The target is a bacterial N-formylglutamate amidohydrolase: MTQTKIDTLYYTLTRGDSPLVAAAIHNGHEVRHDLKDLFYLTPDERLRQENPYTGRWANLTDNQIIAYYSRFELDLNRPPEKAVYRKPEDAWGLQVWKEELPEEMVEESVGRYERFYKDVKQMLTKLVKDHGCLIVYDLHTYNHKPEGPEGKAADPDENPEVNIGTSNMNREKWAPVVEALTHSLSSYNYRGRHLDVRENVKFKGGHFVHWIHDLFGDDVCAMSISFKKFFMDEWTGEPDEIQVHEIKAALEQTTKPVLKALTEVCQV

The starting binder is a nanobody, numbered sequentially along its chain: QLQLVESGGGLVQAGGSMRLSCAASGSVSGRAMGWHRQAPGKQRELVAAIIGDTTSYDDSVKGRFTISRDNTKNTVYLQMNSLKVEDTAVYYCARKKPFGPGLAYWGQGTQVTVSS

Computed backbone of the complex, before any changes:
């Protein structure tokens, strides 16, 4: 098995021979030097809105997309005109910057965003050409303790431990793939219990999966997979390392049944 | 463009075995390839598929049919064992079309007739 790698300061793309891709586009916490002193948000405040550890899970398959820079420098899960948070209303009321960014700094971030999307387009195009059909795991995490580390957790009925987002896919065609993923995760013996895995409860999908479906149509099934931060302290960033490892094992167990379902529905 | 040519069909007794071959004019490595069949008066149905190293089968042929490929010969195979009269059909090789109109490149088909 031969892999091709694009390795930059901002991201690593690894392309192998599998029809399964794993992406961790909010994995990053780094910021470029000339932005560091411009942030009003502290590093810890940024980290709480980022998805650390998702990059560790991406090697569940031979094709990996791993981002290293913070969503607050360039948000890879937003369209290009919204990729840079400029005002508090762009960021859920958060004041990201001490002062409005100079336009030249915004343009630099957008340029790096555009390079990422160009490289990913080339990678996914090659994989679709090679295999005819492709699955993408878009790996994310999300917060559930809005009142602080000692505060009440968000209602679990509205906040599944794993949210599968299926927005703008051909859901009828891809149903067996979505069901294979959901069943495999929920059937996994997660440290003596089962994970609460539900579809489209908290999130339906962001720009990355929408862009993939717009570009590749019914040749690619992209699913956002969002883990509630039950495995870490979302305020400090401290992980339970055993749980980080166990989540990767749960995701690894999904690959065989998901690829089986892909082969059945690819319409060869 | 890409051409697919099936061979290996013919007449066989129930319980027998047969291997179909699909020679491609280009690489089959890693590609989504499949075998379909069409019995008289019925719609064409997918019988077996392969993408990368993963295979899948229609329930009616599981355990009896095996899809495989030889990348050095650009050939995809369907090994058919324990054949039944119900397997009688024209068998078509297909490759998923990755872009553009249509769903697949198709071969011309090869007749398989299973006699009792």
């Amino acid at each position: 098995m031969t892999q091709t790698k694009i390795d930059t300061l901002y991201y690593t793309l690894t392309r192998g021979d599998s029809p399964l891709v794993a992406a961790a586009i909010h994995n990053g916490h780094e910021v470029r030097h000339d932005l560091k002193d411009l942030f009003y948000l502290t590093p810890d405040e940024r980290l709480r809105q980022e998805n650390p550890y998702t990059g560790r899970w991406a090697n569940l398959t031979d094709n990996q997309i791993i981002a290293y820079y913070s969503r607050f420098e360039l948000d890879l899960n937003r369209p290009p005109e919204k990729a840079v948070y400029r005002k508090p209303e762009d960021a859920w009321g958060l004041q990201v910057w001490k002062e409005e960014l100079p336009e030249e700094m915004v343009e630099e971030s957008v340029g790096r965003y555009e390079r990422f999307y160009k490289d990913v387009k080339q990678m996914l195009t090659k994989l679709v050409k090679d295999h005819g059909c492709l699955i993408v795991y878009d790996l994310h995490t999300y917060n559930h303790k809005p009142e602080g580390p000692e505060g009440k957790a968000a209602d679990p009925d509205e906040n599944p431990e794993v949210n599968i987002g299926t927005s703008n896919m051909n859901r009828e065609k891809w149903a067996p793939v979505v069901e294979a993923l959901t069943h495999s995760l929920s059937s996994y013996n997660y440290r003596g219990r089962h994970l609460d895995v539900r579809e489209n409860v908290k999130f339906k999908g962001g720009h990355f999966v929408h862009w993939i479906h717009d570009l590749f149509g019914d040749d690619v099934c992209a699913m956002s997979i969002s883990f509630k931060k039950f495995f870490m302290d979302e305020w400090t960033g401290e992980p339970d390392e055993i749980q980080v490892h166990e989540i990767k094992a749960a995701l690894e167990q999904t690959t065989k049944p998901v690829l089986k379902a892909l082969t059945e529905v690819c319409q060869v | 463009q890409l051409q697919l040519v099936e061979s290996g069909g013919g007449l066989v007794q129930a319980g027998g075995s047969m291997r179909l071959s699909c020679a491609a004019s280009g690489s089959v490595s890693g590609r989504a390839m499949g075998w379909h069949r069409q019995a008289p008066g019925k719609q064409r149905e997918l019988v077996a598929a392969i993408i990368g190293d993963t295979t899948s089968y229609d329930d009616s042929v599981k355990g009896r049919f095996t899809i495989s490929r030889d990348n050095t010969k650009n050939t995809v195979y369907l090994q058919m064992n324990s054949l039944k009269v119900e397997d009688t059909a024209v068998y078509y090789c297909a490759r998923k079309k990755p872009f553009g109109p249509g769903l697949a490149y198709w071969g011309q088909g090869t007749q398989v007739t299973v006699s009792s």

All structures and binding outcomes described here were computed, not measured in an assay.

## G30S

The first mutant put serine in place of the binder's CDR1 residue Gly30, whose backbone hydrogen-bonded to target His131. Evaluated for its effect on binding, G30S was predicted to be strongly unfavorable, and the starting design remained the baseline. No reliable bound structure emerged. The loop may need a backbone shape that glycine adopts more easily than serine.

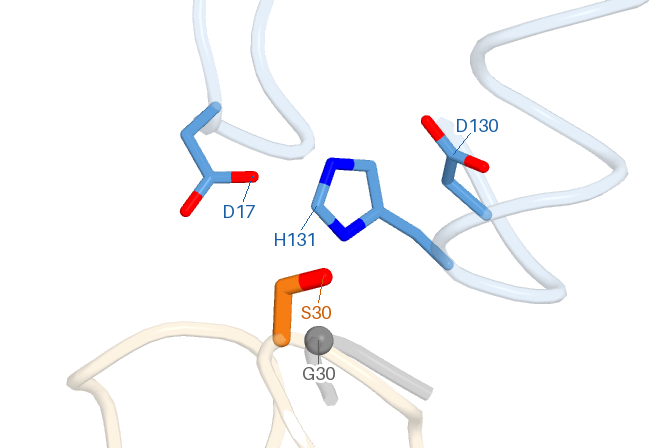
G30S near target Asp17, Asp130 and His131, with the old residue in gray, the new one in orange and the target's in blue. Only one of the repeated predictions is pictured each time, with dashes for its possible hydrogen bonds; some don't hold up in repeat predictions, and the text doesn't count them.

## R31K

Next door, binder Arg31 hydrogen-bonded to the backbone of target Lys129 and met target Asp130 through packing, a backbone hydrogen bond and a salt bridge. Compared with the baseline, R31K had far better predicted binding and was carried forward. Lys31 kept the bond to Lys129 and the packing but lost the other interactions. The contacts therefore don't explain the gain, though arginine's bulkier tip may have fitted awkwardly.

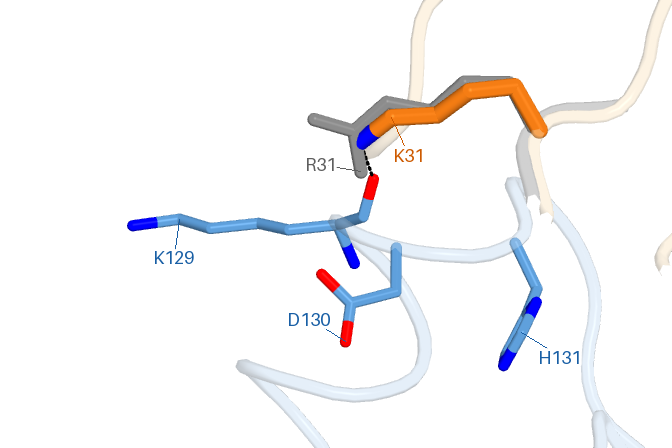
R31K beside target Lys129, Asp130 and His131.

## K31A

K31A trimmed away the lysine side chain that reached target Lys129 and Asp130. This was expected to leave the binder about as able to bind, and Lys31 stayed. Ala31 only grazed target Asp130 and His131, while binder Leu46 gained packing against target Gln267. Since alanine did as well as lysine, the earlier gain probably came from removing arginine.

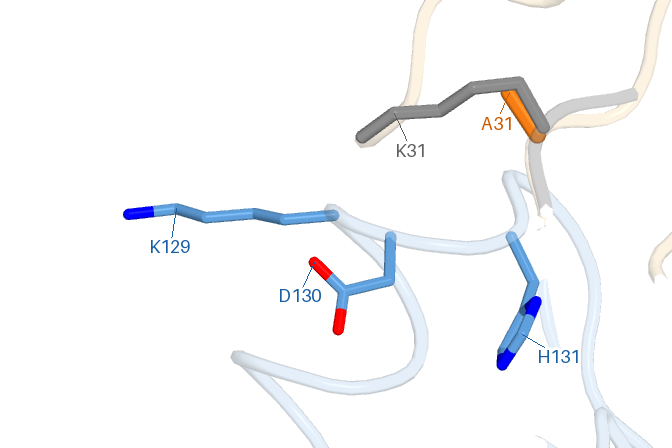
K31A beside target Lys129, Asp130 and His131.

## K96Q

In CDR3, binder Lys96 lay against target Gly132, Cys133 and Cys266, hydrogen-bonded to the Gly132 backbone and formed a salt bridge with target Asp219. The predicted outcome of K96Q was a large loss of affinity. The mutant could not be placed on the target with confidence. Glutamine can donate hydrogen bonds, but it is shorter and neutral, which suggests that reach or charge mattered.

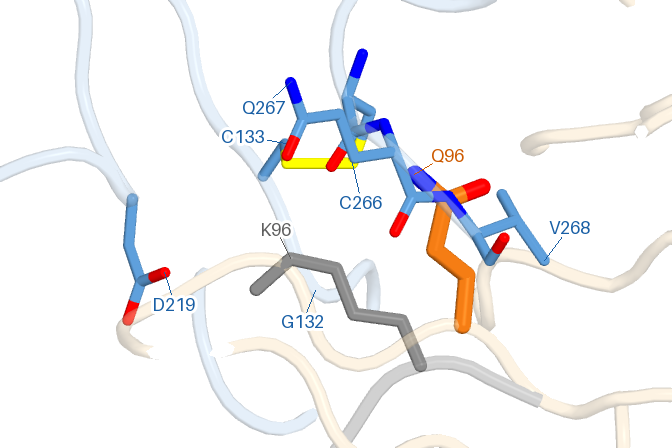
K96Q, overlaid on the baseline pose, with target Gly132, Cys133, Asp219, Cys266, Gln267 and Val268.

## T55I/K96S/F99V

This mutant changed Lys96 along with binder Thr55, which brushed target Lys260 and Thr263, and binder Phe99. The phenylalanine nestled against helical target residues Thr125, Val128, Lys129 and Phe216, and its backbone hydrogen-bonded to Asp219. Modeling suggested that T55I/K96S/F99V greatly loosened binding relative to the baseline. The binding geometry was uncertain. Serine cannot form a salt bridge and valine covers less surface than an aromatic ring, but no single substitution can be blamed.

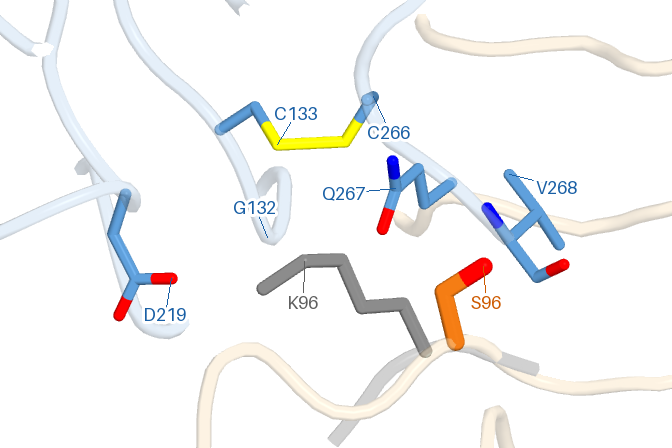
K96S, overlaid on the baseline pose, with target Gly132, Cys133, Asp219, Cys266, Gln267 and Val268.

## K96F

K96F put an aromatic ring where lysine ran past the target's cysteines and paired with Asp219. The computed effect on binding was strongly unfavorable, with no dependable pose to inspect. Hydrophobic bulk apparently could not stand in for a slim, flexible chain with a charged tip.

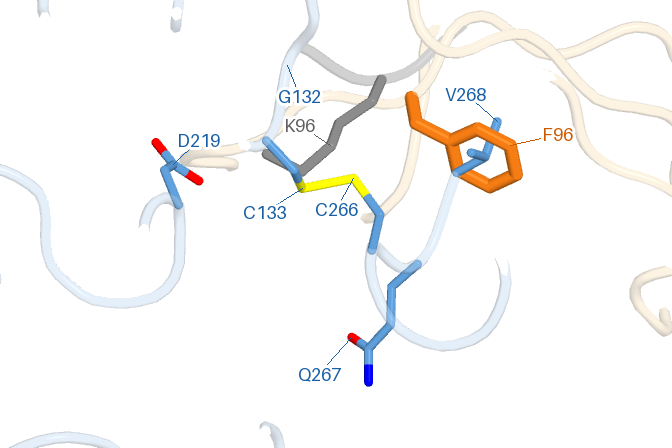
K96F, overlaid on the baseline pose, with target Gly132, Cys133, Asp219, Cys266, Gln267 and Val268.

## K96H

K96H replaced the same partner of target Asp219 with a smaller, polar ring. Its modeled binding was judged far worse than the baseline's, and its placement was unresolved. Histidine is shorter than lisine-like aliphatic bases and mostly uncharged at neutral pH, so it probably could not maintain the salt bridge either.

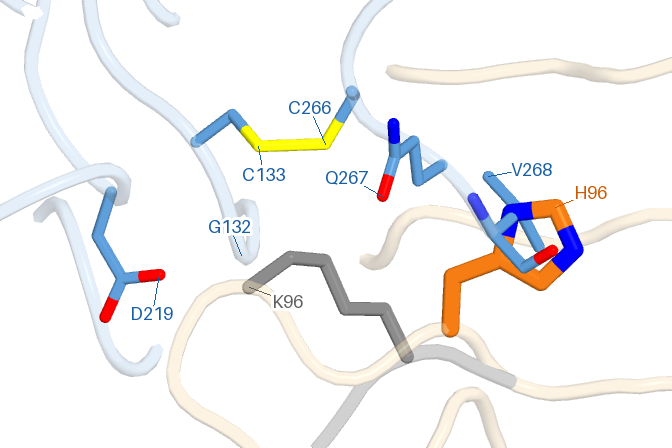
K96H, overlaid on the baseline pose, with target Gly132, Cys133, Asp219, Cys266, Gln267 and Val268.

## A32K

Binder Ala32 in CDR1 shared a backbone-to-backbone hydrogen bond with target His131. A32K was expected to leave the nanobody far less able to bind. No trustworthy contacts were available, but a bond between backbones holds the chains close together and may leave little room for lysine.

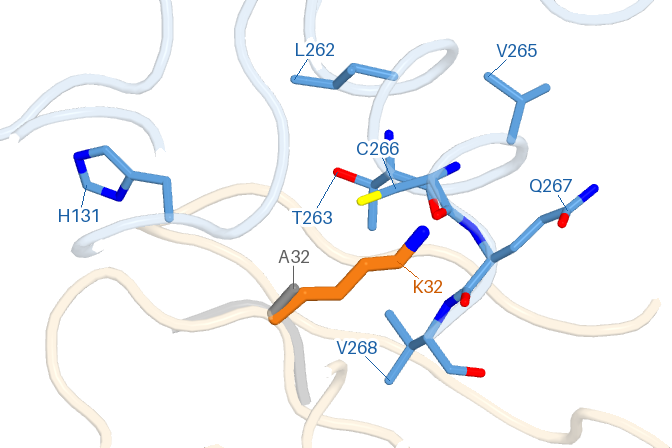
A32K, overlaid on the baseline pose, with target His131, Leu262, Thr263, Val265, Cys266, Gln267 and Val268.

## G30Y/A94Y/K96L

Tyrosines replaced binder Gly30, which bonded to target His131, and binder Ala94, which skimmed target Val268, while leucine replaced the salt-bridging Lys96. The prediction was a large drop in affinity, without a credible bound arrangement. Positions 30 and 96 had each been sensitive alone, so either could account for it. The effect of A94Y remained unknown.

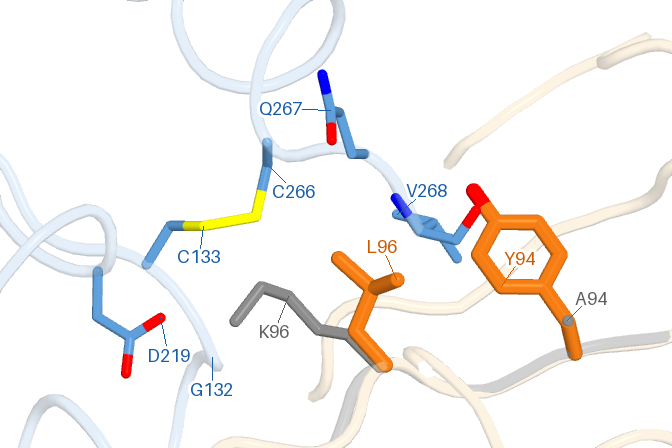
K96L and A94Y, overlaid on the baseline pose, with target Gly132, Cys133, Asp219, Cys266, Gln267 and Val268.

## M33T

Binder Met33 in CDR1 made only glancing contact with target Val268. The model indicated that M33T weakened binding sharply, and it gave no settled pose. So light a contact doesn't explain the loss. Threonine branches close to the backbone and may have disturbed the nanobody's local structure.

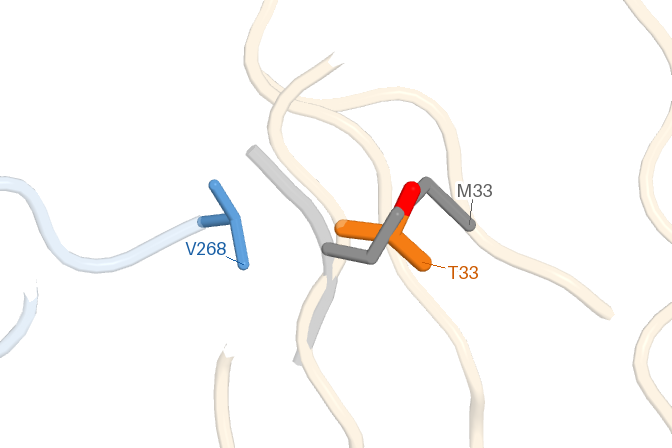
M33T near target Val268.

## G100E

Binder Gly100 in CDR3 sat just within reach of target Asp219. The computed verdict on G100E was favorable for binding, and it joined R31K in the baseline. Glu100 still only grazed Asp219, so the contacts offer no explanation. Acidic side chains would not normally attract each other, making an effect on loop shape more plausible.

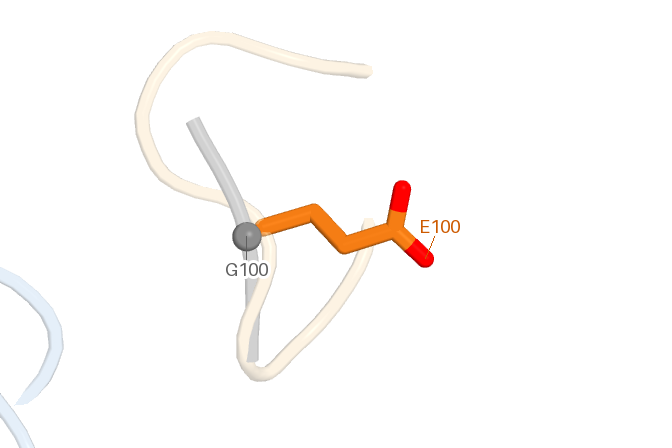
G100E, with no target residue close enough to be drawn.

## M33N/P101S/L103K

This mutant changed binder Met33, at the edge of target Val268, together with CDR3 residues Pro101 and Leu103, neither of which touched the target consistently. Its predicted binding was better than the baseline's, and all three substitutions were kept.

Ser101 hydrogen-bonded to target Asp218, while Asn33 and Lys103 lightly touched target Gln267 and Val268, respectively. Elsewhere, binder Leu46 and Ala49 gained packing against Gln267, and binder Ala104 against Val268. Binder His36 and Lys96 lost their hydrogen bonds to the target backbone at Val268 and Gly132. A serine hydroxyl suits an aspartate, and the extra packing may have helped, but the credit cannot be divided.

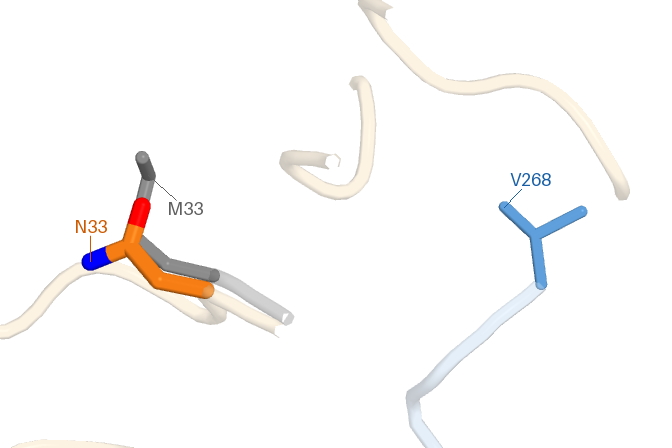
M33N near target Val268.

## K96N/F99M/K103E

These substitutions removed the binder's lysine at target Asp219, its ring against target Val128 and Phe216, and its new lysine near target Val268. The mutant was expected to be much less able to bind, and its position on the target was unclear. Lost ring packing could have contributed, as could a more negative CDR3 facing the target's Asp218 and Asp219.

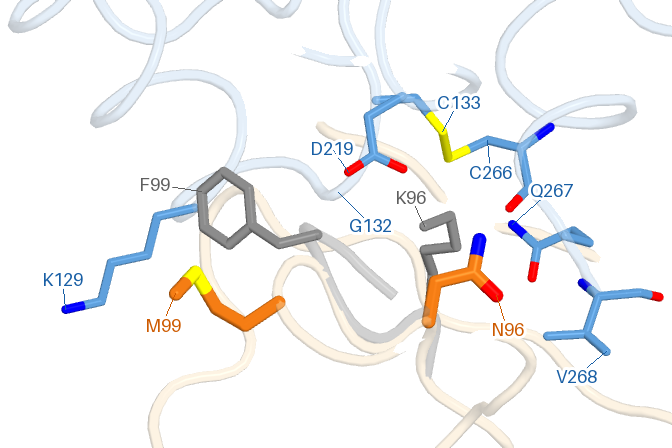
F99M and K96N, overlaid on the baseline pose, with target Lys129, Gly132, Cys133, Asp219, Cys266, Gln267 and Val268.

## N33L/S56R/F99E

Here the binder lost Asn33, which brushed target Gln267; Ser56, which rested against target Thr263 and Glu264; and Phe99, which covered the patch around target Val128. The predicted result was a steep loss of affinity, with no well-defined complex. Glutamate on a largely nonpolar patch is a plausible cause, as is crowding by arginine, but neither was tested alone.

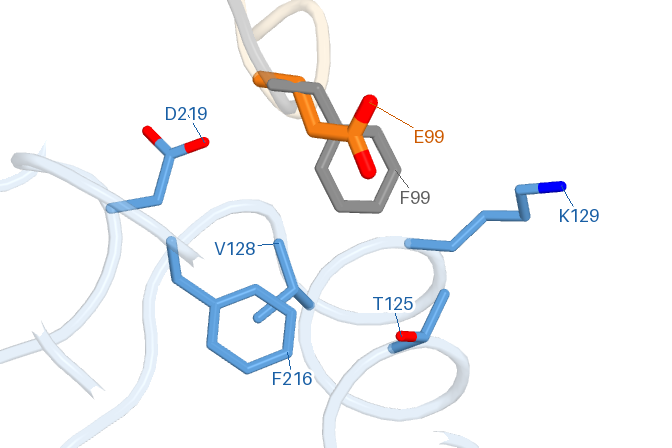
F99E with target Thr125, Val128, Lys129, Phe216 and Asp219.

## I51N

Binder Ile51 in CDR2 was tucked among target Pro19, Leu262, Thr263 and Cys266. The modeled complex suggested that I51N loosened binding greatly, so isoleucine stayed. Asn51 hydrogen-bonded to the side chain and backbone of target His131, and binder Lys31 gained a salt bridge with target Asp130. Of the original packing, however, only that against Thr263 survived. The new polar interactions apparently could not repay the loss of buried hydrophobic surface.

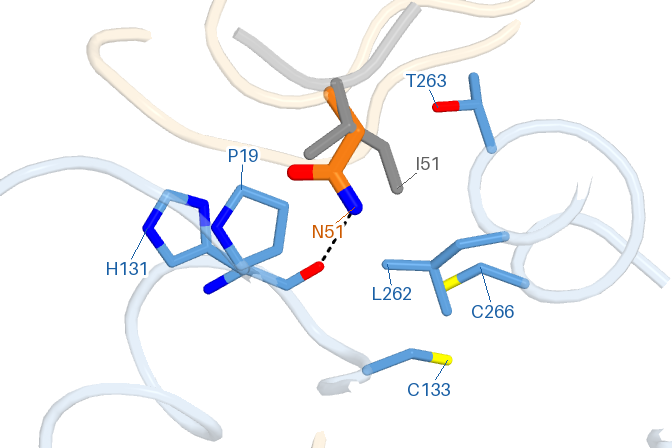
I51N with target Pro19, His131, Cys133, Leu262, Thr263 and Cys266.

## What this target wants

The best design carried R31K/M33N/G100E/P101S/L103K. It had a confidently modeled interface and was predicted to bind far better than the start.

Final sequence: QLQLVESGGGLVQAGGSMRLSCAASGSVSGKANGWHRQAPGKQRELVAAIIGDTTSYDDSVKGRFTISRDNTKNTVYLQMNSLKVEDTAVYYCARKKPFESGKAYWGQGTQVTVSS

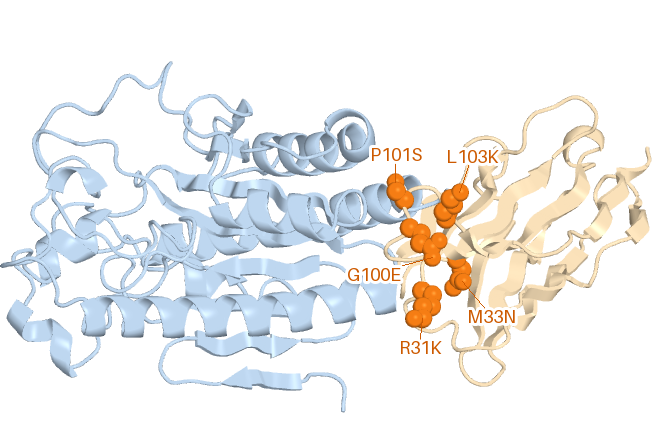
The final complex, with the target in pale blue, the binder in pale orange and the side chains that differ from the start as orange spheres.

The predictions favored a long, positive side chain at binder position 96 to reach target Asp219, and every mutant that removed this lysine fared far worse. They also favored hydrophobic isoleucine at 51, against target Pro19, Leu262 and Cys266. An aromatic ring at 99, against target Val128 and Phe216, looked worth keeping, although Phe99 was only changed in combination.

In CDR1, the models preferred glycine at 30, alanine at 32, and lysine or alanine over arginine at 31. Glu100 helped, as did Asn33, Ser101 and Lys103 as a set. The predictions argued against enlarging 30 or 32, placing threonine at 33, removing the charge at 96, or trading the packing at 51 for hydrogen bonds.